# Antibody mutations at the surface of Memar_0830

Target, the UPF0146 protein Memar_0830 from Methanomicrobiales: MCRYKHIERSIGEYIAARYRRAVEVGVGNNPEAAGLIAAAGALMLCTDIRPGIRHDGLTVVTDDVFEPDLRLYEGADLIYAVRPGVEMVPPLIALADRIDSDLLVYHLGCEIYGDGGEVVDCGPALLHRYRCRRL

Starting antibody Fv: VH: QVQLVQSGAEVKKPGASVKVSCKASGYTFFSNVIHWVRQAPGQGLEWMGRINIDFGFTKYAPRLQDRVTMTRDTSTSTVYMELSSLRSEDTAVYYCARTHNSEGFAYWGQGTTVTVSS VL: DVVMTQSPLSLPVTLGQPASISCKSSQSWLRPFSPVHLHWFQQRPGQSPRRLIYKGSNRSSGVPDRFSGSGSGTDFTLKISRVEAEDVGVYYCMQKFGALYTFGQGTRLEIK

Predicted starting complex, target first:
């Protein structure tokens, strides 16, 4: 009997079911969501500003979301971030707009940006969709 | 066309502050990052920091972070670099530069000479 | 901190001969999918710097094809296949590491 679901597992399962070419920005030391998405064949890569971030079985590329290399993200249908600083949301929106992807954010605590976008209920996790791709 | 036009030369005393402007034209303001680089006489280039014009976020070189402040005015597409507690070793030409897609500094201002002397 | 070391610091060259400038980083970009964040700049006497090469090997618009960049890991090279009089100036490598940028010391290219 499971007493609770991991937040990252819920995020990973939601994304893996709905996207095919996702990118996690700011993966840091917690690859759990990315690992689930990668196991489903739906993760393009992860990025982090820190060049020493490594996770076996994942592609992690050093990139600064405030100064992104847009070519890394070409073909992504989703940009997502898990517990980013709220100041990262505007550059994430700009990135997602430039590449025409969805943007999903799992906020730390009660933080939101602007009006919070569209709230997506993933069980124990609430995601905020700040951009919808054009289809 | 993209242009970066900087303010004119400055002469300052030790302990004062200097504020150099850089007006950007010929590009969309969104997603543009302006960097500041200085060059002391006969010396190489030193990166000072950057500012994102759209959002105002900054990052400074660790050696300068206690003395440098970068700001912007989105209505005039202008960024400012202020260096406080000036010393004689701050005598340099100060450049603003623009990057796009992390491809280095494709565009440079003309430079602003700052002279710190007693 | 990342240190970028250029050699030589002074490079006298005969017109029409090749030139080669080395840049070594104290940090490495060994991951297969990490982009090369190394760039080359030229500063002619009395002018602002000009980007020559970005991301290790990509020539900027308007840069003659006699300029080429190569290298990986910690070792990078700028080559000029045939030096012309207009190539006089100082050449800098620069690396982005995280949010920080570091220039090499510069290489002064002169015509003998």
């Amino acid at each position: 009997m499971c007493r609770y679901k991991h937040i990252e597992r819920s995020i990973g399962e939601y994304i893996a079911a709905r996207y095919r070419r996702a990118v996690e920005v700011g993966v840091g030391n917690n690859p759990e969501a990315a690992g689930l998405i990668a196991a489903a064949g739906a993760l393009m890569l992860c990025t982090d500003i820190r060049p020493g971030i490594r996770h076996d079985g994942l592609t992690v590329v050093t990139d600064d979301v405030f100064e992104p290399d847009l070519r890394l993200y070409e073909g992504a249908d989703l940009i997502y971030a898990v517990r980013p600083g709220v100041e990262m949301v505007p550059p994430l929106i700009a990135l997602a707009d430039r590449i025409d992807s969805d943007l999903l954010v799992y906020h730390l605590g009660c933080e939101i940006y602007g009006d919070g976008g569209e709230v997506v209920d993933c069980g124990p996790a609430l995601l905020h969709r700040y951009r919808c791709r054009r289809l | 066309q993209v242009q970066l036009v900087q303010s004119g030369a400055e002469v300052k005393k030790p302990g004062a502050s200097v504020k150099v402007s850089c007006k950007a034209s010929g590009y969309t303001f969104f997603s543009n990052v302006i960097h500041w680089v200085r060059q002391a006489p006969g010396q190489g280039l030193e990166w000072m920091g950057r500012i994102n014009i759209d959002f105002g976020f900054t990052k400074y070189a660790p050696r300068l972070q206690d003395r440098v402040t970068m700001t912007r005015d989105t209505s005039t597409s202008t960024v400012y670099m202020e260096l406080s507690s000036l010393r004689s070793e701050d005598t340099a030409v100060y450049y603003c530069a623009r990057t796009h897609n992390s491809e280095g500094f494709a565009y440079w201002g003309q430079g602003t000479t700052v002279t710190v002397s007693s | 901190d990342v240190v970028m070391t250029q050699s030589p610091l002074s490079l006298p060259v005969t017109l029409g001969q090749p030139a080669s400038i080395s840049c070594k980083s104290s940090q490495s970009w060994l991951r297969p999918f990490s982009p090369v964040h190394l760039h080359w700049f030229q500063q002619r006497p009395g002018q602002s710097p000009r980007r020559l090469i970005y991301k290790g090997s990509n020539r900027s618009s308007g840069v003659p094809d006699r300029f080429s960049g190569s290298g990986s890991g910690t070792d990078f090279t700028l080559k000029i296949s045939r030096v012309e009089a207009e190539d006089v100036g100082v050449y800098y490598c620069m690396q982005k590491f995280g949010a920080l940028y570091t220039f090499g010391q510069g290489t002064r290219l002169e015509i003998k």

The site spans the target's I49–R54 loop, a strand at V61 and T62, an acidic loop from D63 to D69, and helical residues including L70, R71, P90, P91 and A94. Binder residues carry H: or L: for the heavy or light chain, numbered sequentially along each; target residues have no prefix.

All structures and effects on binding here are computed estimates, not measurements. Each variant is compared with the reference, the best design so far, beginning with the starting Fv.

## The light-chain loops and the acidic stretch

Variant 1. What does L:R31→Y + L:S34→A do to binding? L:R31 lies against the similarly charged R54, and L:S34 grazes V60, V61 and T62.

Prediction: It impairs binding. The variant has no dependable modelled position on the target, and this pair alone cannot show which mutation is responsible.

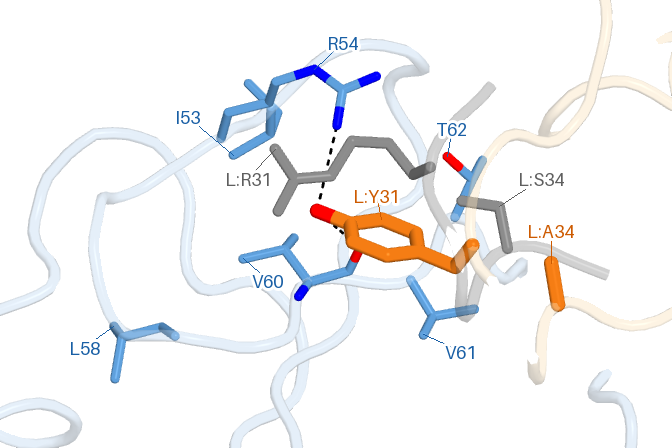
L:R31→Y + L:S34→A near R54, V61 and T62, with old side chains gray, new ones orange and target residues blue. In every panel, a dashed line is a polar contact in that particular model; a bond that most other predictions lack is treated as absent in the text.

Variant 2. How does H:S102→H + L:W29→S + L:A99→I change binding? H:S102 hydrogen-bonds to the E67 backbone, L:W29 rests on P51, and L:A99 brushes I49 and D64.

Prediction: It erodes binding. The new contacts are uncertain. Losing an aromatic face against proline could contribute, as could crowding from the two larger side chains.

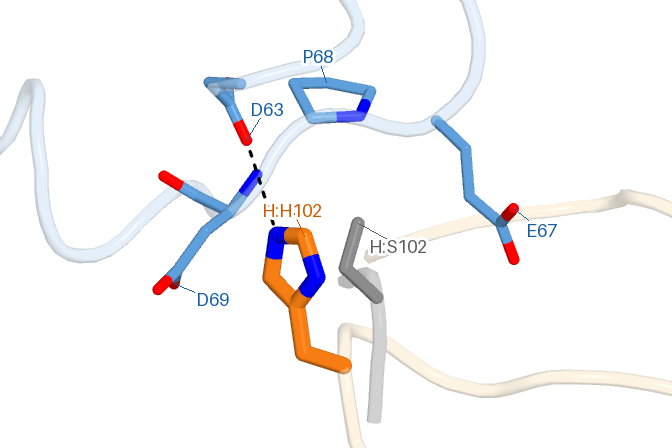
H:S102→H beside D63, E67, P68 and D69.

Variant 3. How does L:R31→F + L:K96→L + L:F97→R stack up against the reference? L:R31 adjoins R54, L:K96 forms a salt bridge with D64, and L:F97 covers P51.

Prediction: Behind it, with no clear binding geometry. Leucine cannot keep the salt bridge, and arginine puts a charge where a nonpolar ring meets proline; either may hurt.

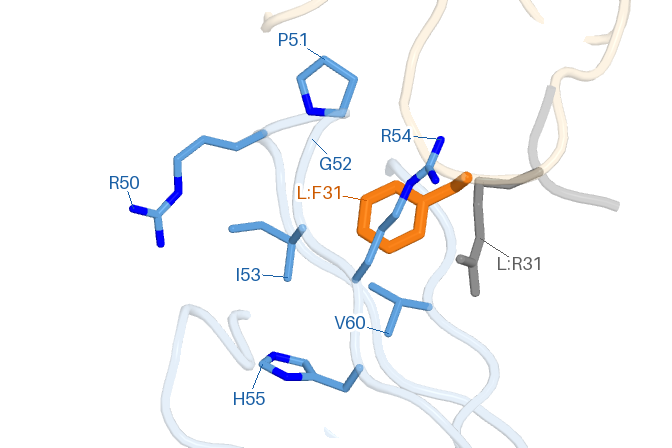
L:R31→F near P51, G52 and R54, laid onto the reference pose.

Variant 4. Does H:H35→A + H:T99→H make the binder stick better? Both original residues meet E67, H:H35 through a hydrogen bond and H:T99 through packing.

Prediction: No, binding worsens. The complex is poorly defined, but alanine cannot supply that hydrogen bond, and a larger residue at H:99 may crowd the glutamate.

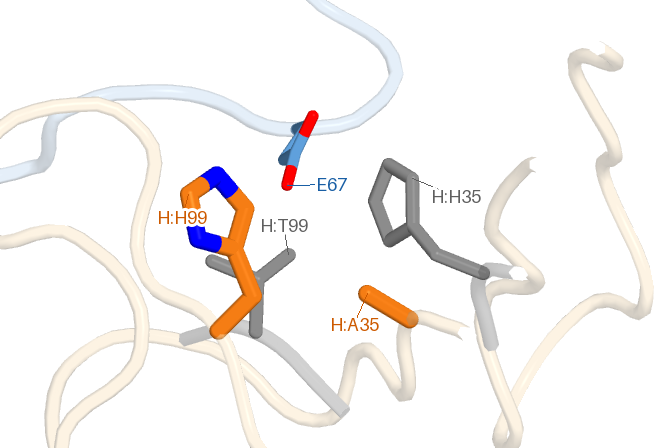
H:H35→A + H:T99→H around E67.

Variant 5. What is the effect of L:P35→I? This CDR-L1 proline sits against V61.

Prediction: It impairs binding, and no reliable placement emerges. Since isoleucine is also nonpolar, proline's compact shape or its restraint on the loop backbone may be what matters.

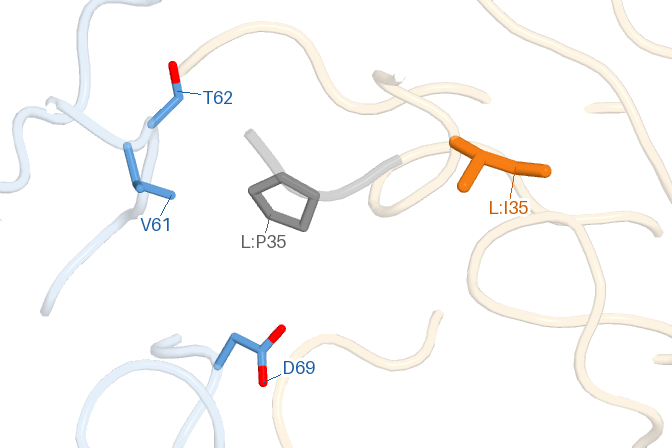
L:P35→I near V61, T62 and D69, overlaid on the reference pose.

Variant 6. How does H:S31→E + L:G98→F alter binding? H:S31 has no lasting target contact, while L:G98 just reaches I49 and P51.

Prediction: It weakens binding. There are no trustworthy contacts to explain this. A rigid ring may fit poorly in glycine's place, or added negative charge may disfavor an acidic site.

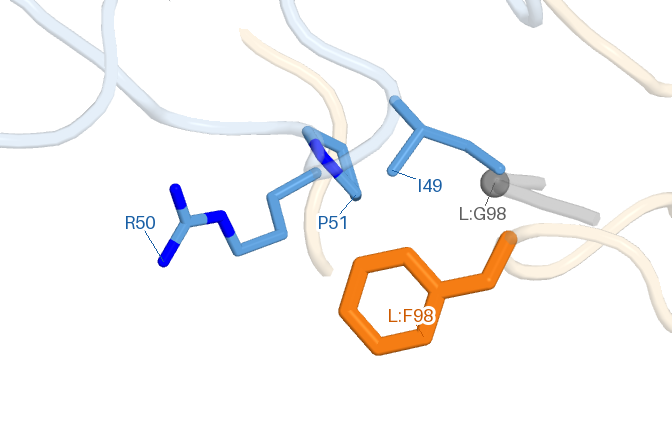
L:G98→F beside I49, R50 and P51.

Variant 7. Where does L:R31→Y alone stand against the reference? The arginine presses against R54.

Prediction: Ahead of it, and this becomes the reference. L:Y31 lies against P51 and G52, and L:S34 gains a hydrogen bond to T62. Relief of charge repulsion is a likely reason. Variant 1 differs only by L:S34→A, so the serine matters in this setting, perhaps through that bond.

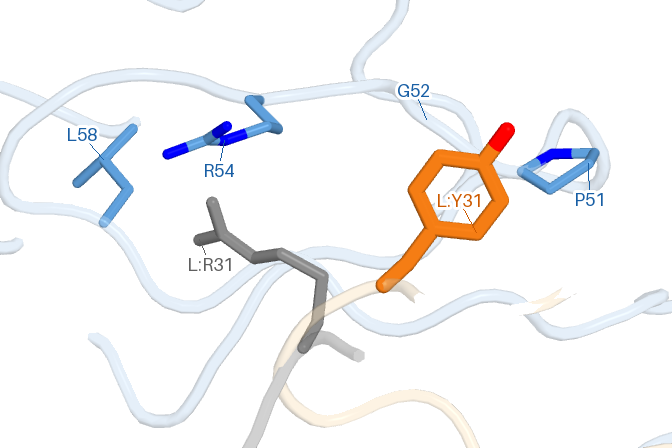
L:R31→Y among P51, G52, R54 and L58.

## The heavy-chain loops and the helical edge

Variant 8. Does H:S102→F + H:E103→D tighten binding? In CDR-H3, H:S102 hydrogen-bonds to the E67 backbone and H:E103 forms a salt bridge with R71.

Prediction: No, binding is far worse, and the Fv finds no settled position. Phenylalanine may be too bulky here, while aspartate keeps the charge but may fall short of R71.

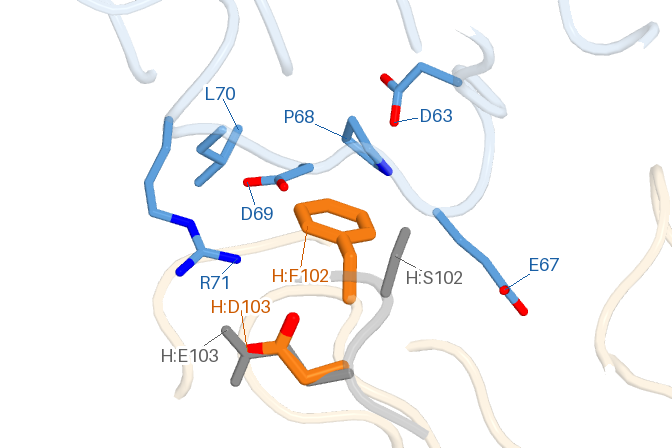
H:S102→F + H:E103→D near E67, D69 and R71, laid onto the reference pose.

Variant 9. What does H:F57→W + H:N101→W + L:K96→H do to binding? H:F57 contacts F66, E87 and P90, H:N101 hydrogen-bonds to the L70 backbone, and L:K96 pairs with D64.

Prediction: It impairs binding severely. With the geometry unresolved, no single mutation can be blamed. Plausible costs are the loss of asparagine's backbone bond and the exchange of lysine for a shorter, mostly neutral histidine.

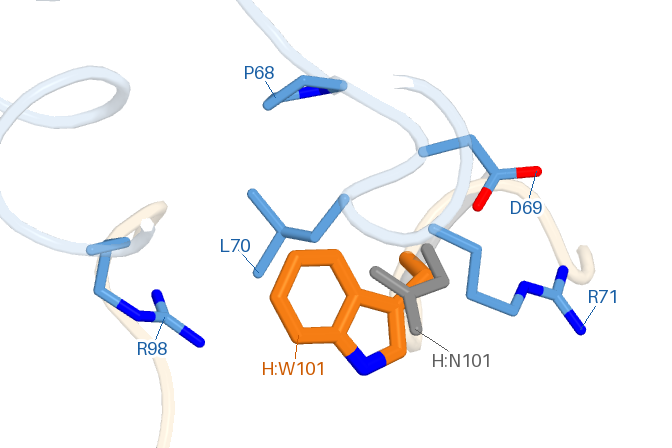
H:N101→W near D69, L70 and R71, superimposed on the reference pose.

## The F66 patch and the contacts from I49 to D69

Variant 10. How does H:N52→Y + L:V36→R change binding? H:N52 only skims F66, and L:V36 makes no consistent contact.

Prediction: It boosts binding, and both mutations enter the reference. H:Y52 meets F66 and P91. L:R36 forms salt bridges with D63 and D69 and a hydrogen bond to the T62 backbone. The H:S102–E67 and L:S34–T62 hydrogen bonds disappear, as does the L:F33–T59 contact. Arginine suits these acids well, although the pair does not separate its contribution from tyrosine's.

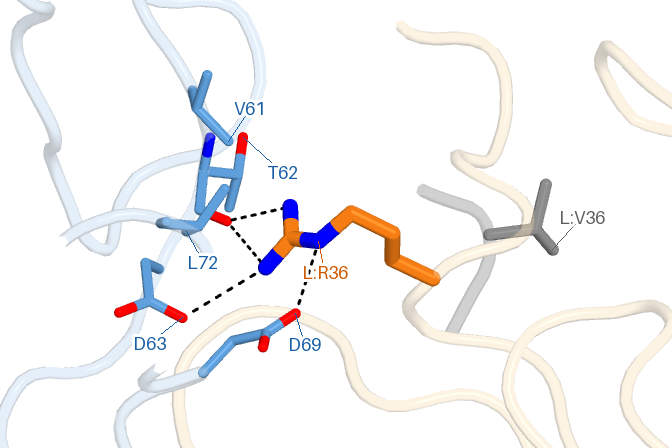
L:V36→R beside T62, D63 and D69.

Variant 11. How does H:F57→W + L:G98→M compare with the reference? H:F57 leans on F66 and E87, and L:G98 lightly touches I49, P51 and D64.

Prediction: Far behind it. H:W57 keeps those partners and adds P90 and P91, while L:M98 meets R50 and P51. H:S102 gains hydrogen bonds to the E67 and D69 backbones, and L:K96 a salt bridge to E67. These added contacts do not explain the drop.

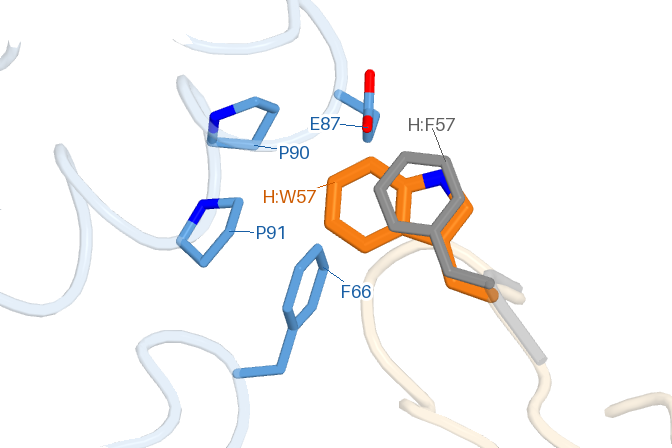
H:F57→W with F66, E87, P90 and P91.

Variant 12. Does H:F30→W + H:T99→Y + L:R36→S give a better grip? H:F30 touches R98, H:T99 touches E67, and L:R36 engages T62, D63 and D69.

Prediction: No, binding is much worse, with no convincing arrangement of the complex. Serine cannot replace arginine's salt bridges, and either enlarged heavy-chain residue may add crowding.

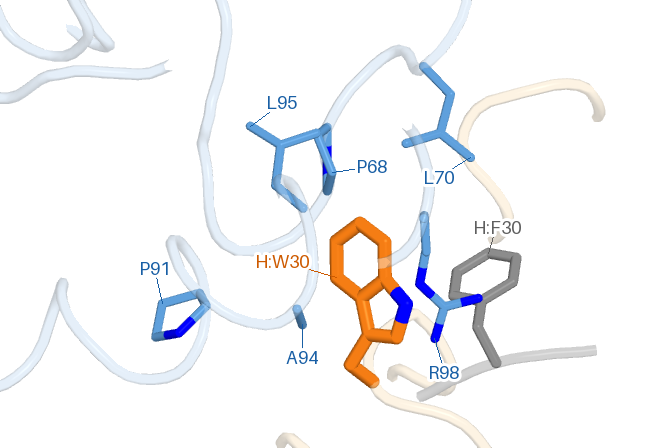
H:F30→W near L70, A94 and R98, overlaid on the reference pose.

Variant 13. What is the effect of L:Y31→M? In the current reference, the tyrosine rests against G52.

Prediction: Essentially none, so tyrosine stays. Methionine makes only glancing contact with R54, suggesting that the ring's packing contributes little.

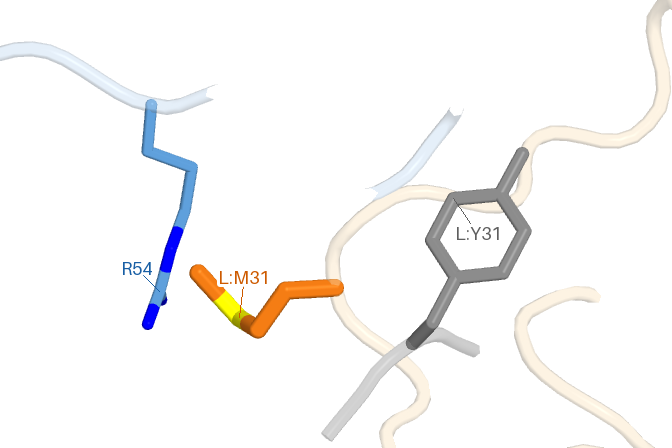
L:Y31→M near R54, with the reference binder laid onto the new pose.

Variant 14. How does H:Y52→N + H:F57→W + L:G98→M affect binding? H:Y52 contacts F66 and P91, H:F57 contacts F66 and E87, and L:G98 grazes I49, P51 and D64.

Prediction: It boosts binding, and this becomes the reference. H:N52 has no steady contact, H:W57 covers F66, P90 and P91, and L:M98 lies along I49 and R50. H:F55 moves from P90 to A94, H:N101 replaces H:S102 against D69, and L:R36 adds contact with V61.

Variant 11 differs only in having tyrosine at H:52, so the return to asparagine is decisive in this background. H:Y52 and H:W57 may compete for the space over F66 and P91. The separate contributions of tryptophan and methionine remain unknown.

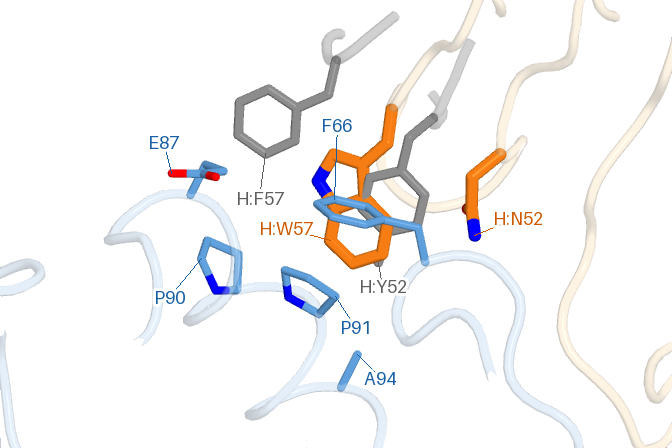
H:Y52→N + H:F57→W around F66, P90, P91 and A94.

Variant 15. How does H:N101→D + L:M98→L stack up? H:N101 nestles against D69 and R71 and hydrogen-bonds to the L70 backbone; L:M98 contacts I49 and R50.

Prediction: Far behind the reference. Leucine retains methionine's partners, whereas H:D101 only brushes E67, P68 and L70. Aspartate is the likelier cause, since it removes an amide donor and puts negative charge beside the acidic loop, but it is not tested alone.

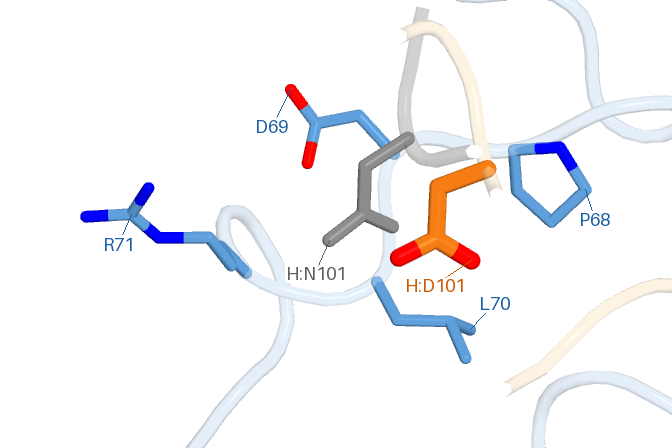
H:N101→D beside P68, D69, L70 and R71.

Variant 16. Does L:Y31→T make the binder stick better? The tyrosine now lies against G52 and R54.

Prediction: No, binding stays roughly where it is, and the reference is unchanged. Threonine still reaches G52. Together with variant 13, this suggests that avoiding positive charge here matters more than size or aromaticity.

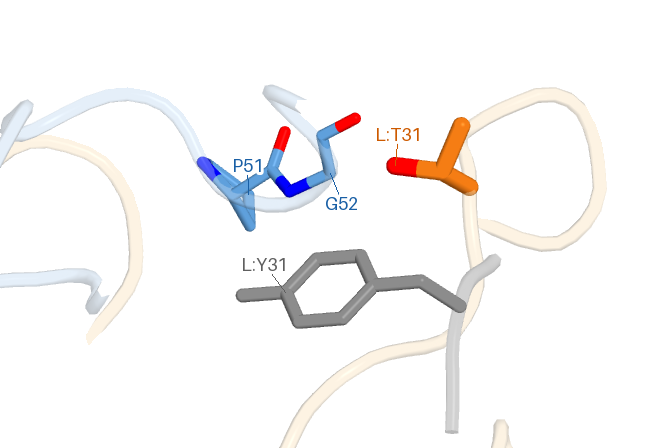
L:Y31→T near P51 and G52, with the reference binder laid onto the new pose.

Variant 17. What does H:T99→N + L:P32→D do to binding? H:T99 sits against E67, and L:P32 is at the fringe of R54.

Prediction: Little or nothing, and neither mutation is kept. H:N99 retains the E67 contact and adds a hydrogen bond. H:S102 regains its E67 backbone bond and D69 contact, while L:Y31 leaves G52. The new hydrogen bonds may merely repay the cost of displacing water.

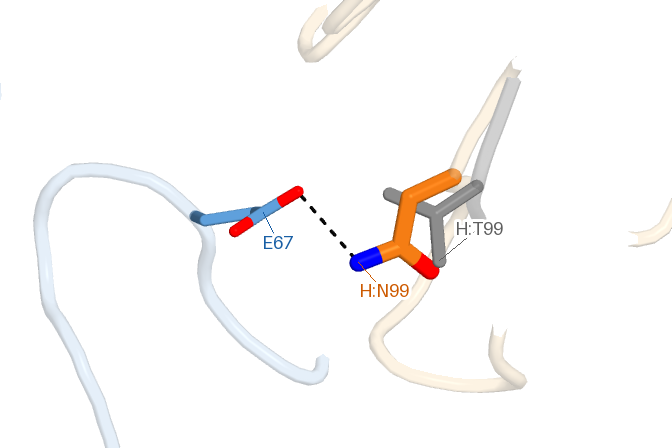
H:T99→N beside E67.

## What the site wants from a binder

Variant 14 is the best design overall, with a confidently modelled interface and far better predicted binding than the start. It carries H:F57→W + L:R31→Y + L:V36→R + L:G98→M.

Its sequence: VH: QVQLVQSGAEVKKPGASVKVSCKASGYTFFSNVIHWVRQAPGQGLEWMGRINIDFGWTKYAPRLQDRVTMTRDTSTSTVYMELSSLRSEDTAVYYCARTHNSEGFAYWGQGTTVTVSS VL: DVVMTQSPLSLPVTLGQPASISCKSSQSWLYPFSPRHLHWFQQRPGQSPRRLIYKGSNRSSGVPDRFSGSGSGTDFTLKISRVEAEDVGVYYCMQKFMALYTFGQGTRLEIK

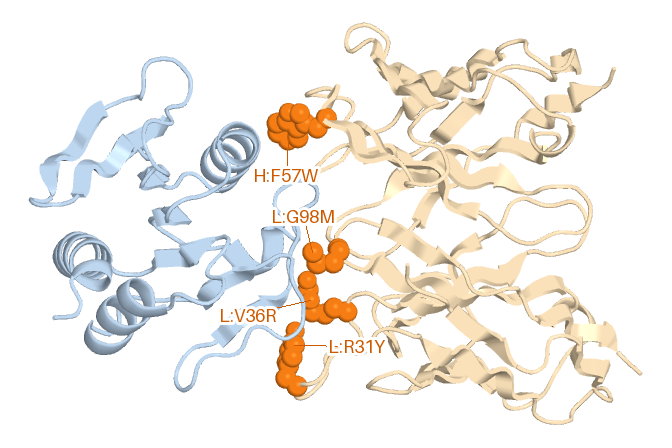
The whole complex, with the target pale blue, the binder pale orange and side chains that differ from the start as orange spheres.

The predictions favor positive charges and hydrogen-bond donors around the acidic loop. L:R36 pairs with D63 and D69, L:K55 with D69, and H:R50 and L:K96 with D64 and E67, while H:H35 and L:Y101 hydrogen-bond to E67. Nearby, they favor a neutral amide at H:101 for the L70 backbone and a glutamate at H:103 for R71.

On the flanks, they favor nonpolar packing: H:W57 over F66, P90 and P91, with the smaller asparagine at H:52; L:W29 and L:F97 against P51; and flexible L:M98 along I49 and R50. Proline is preferred to isoleucine at L:35, whereas L:31 accepts several uncharged side chains.

They argue against arginine at L:31 beside R54, and against adding H:Y52 to the H:W57 and L:M98 pair. On the less direct evidence of combined mutations, they also discourage an acid at H:101, rings at H:99 or H:102, and removing the charge at L:36 or L:96.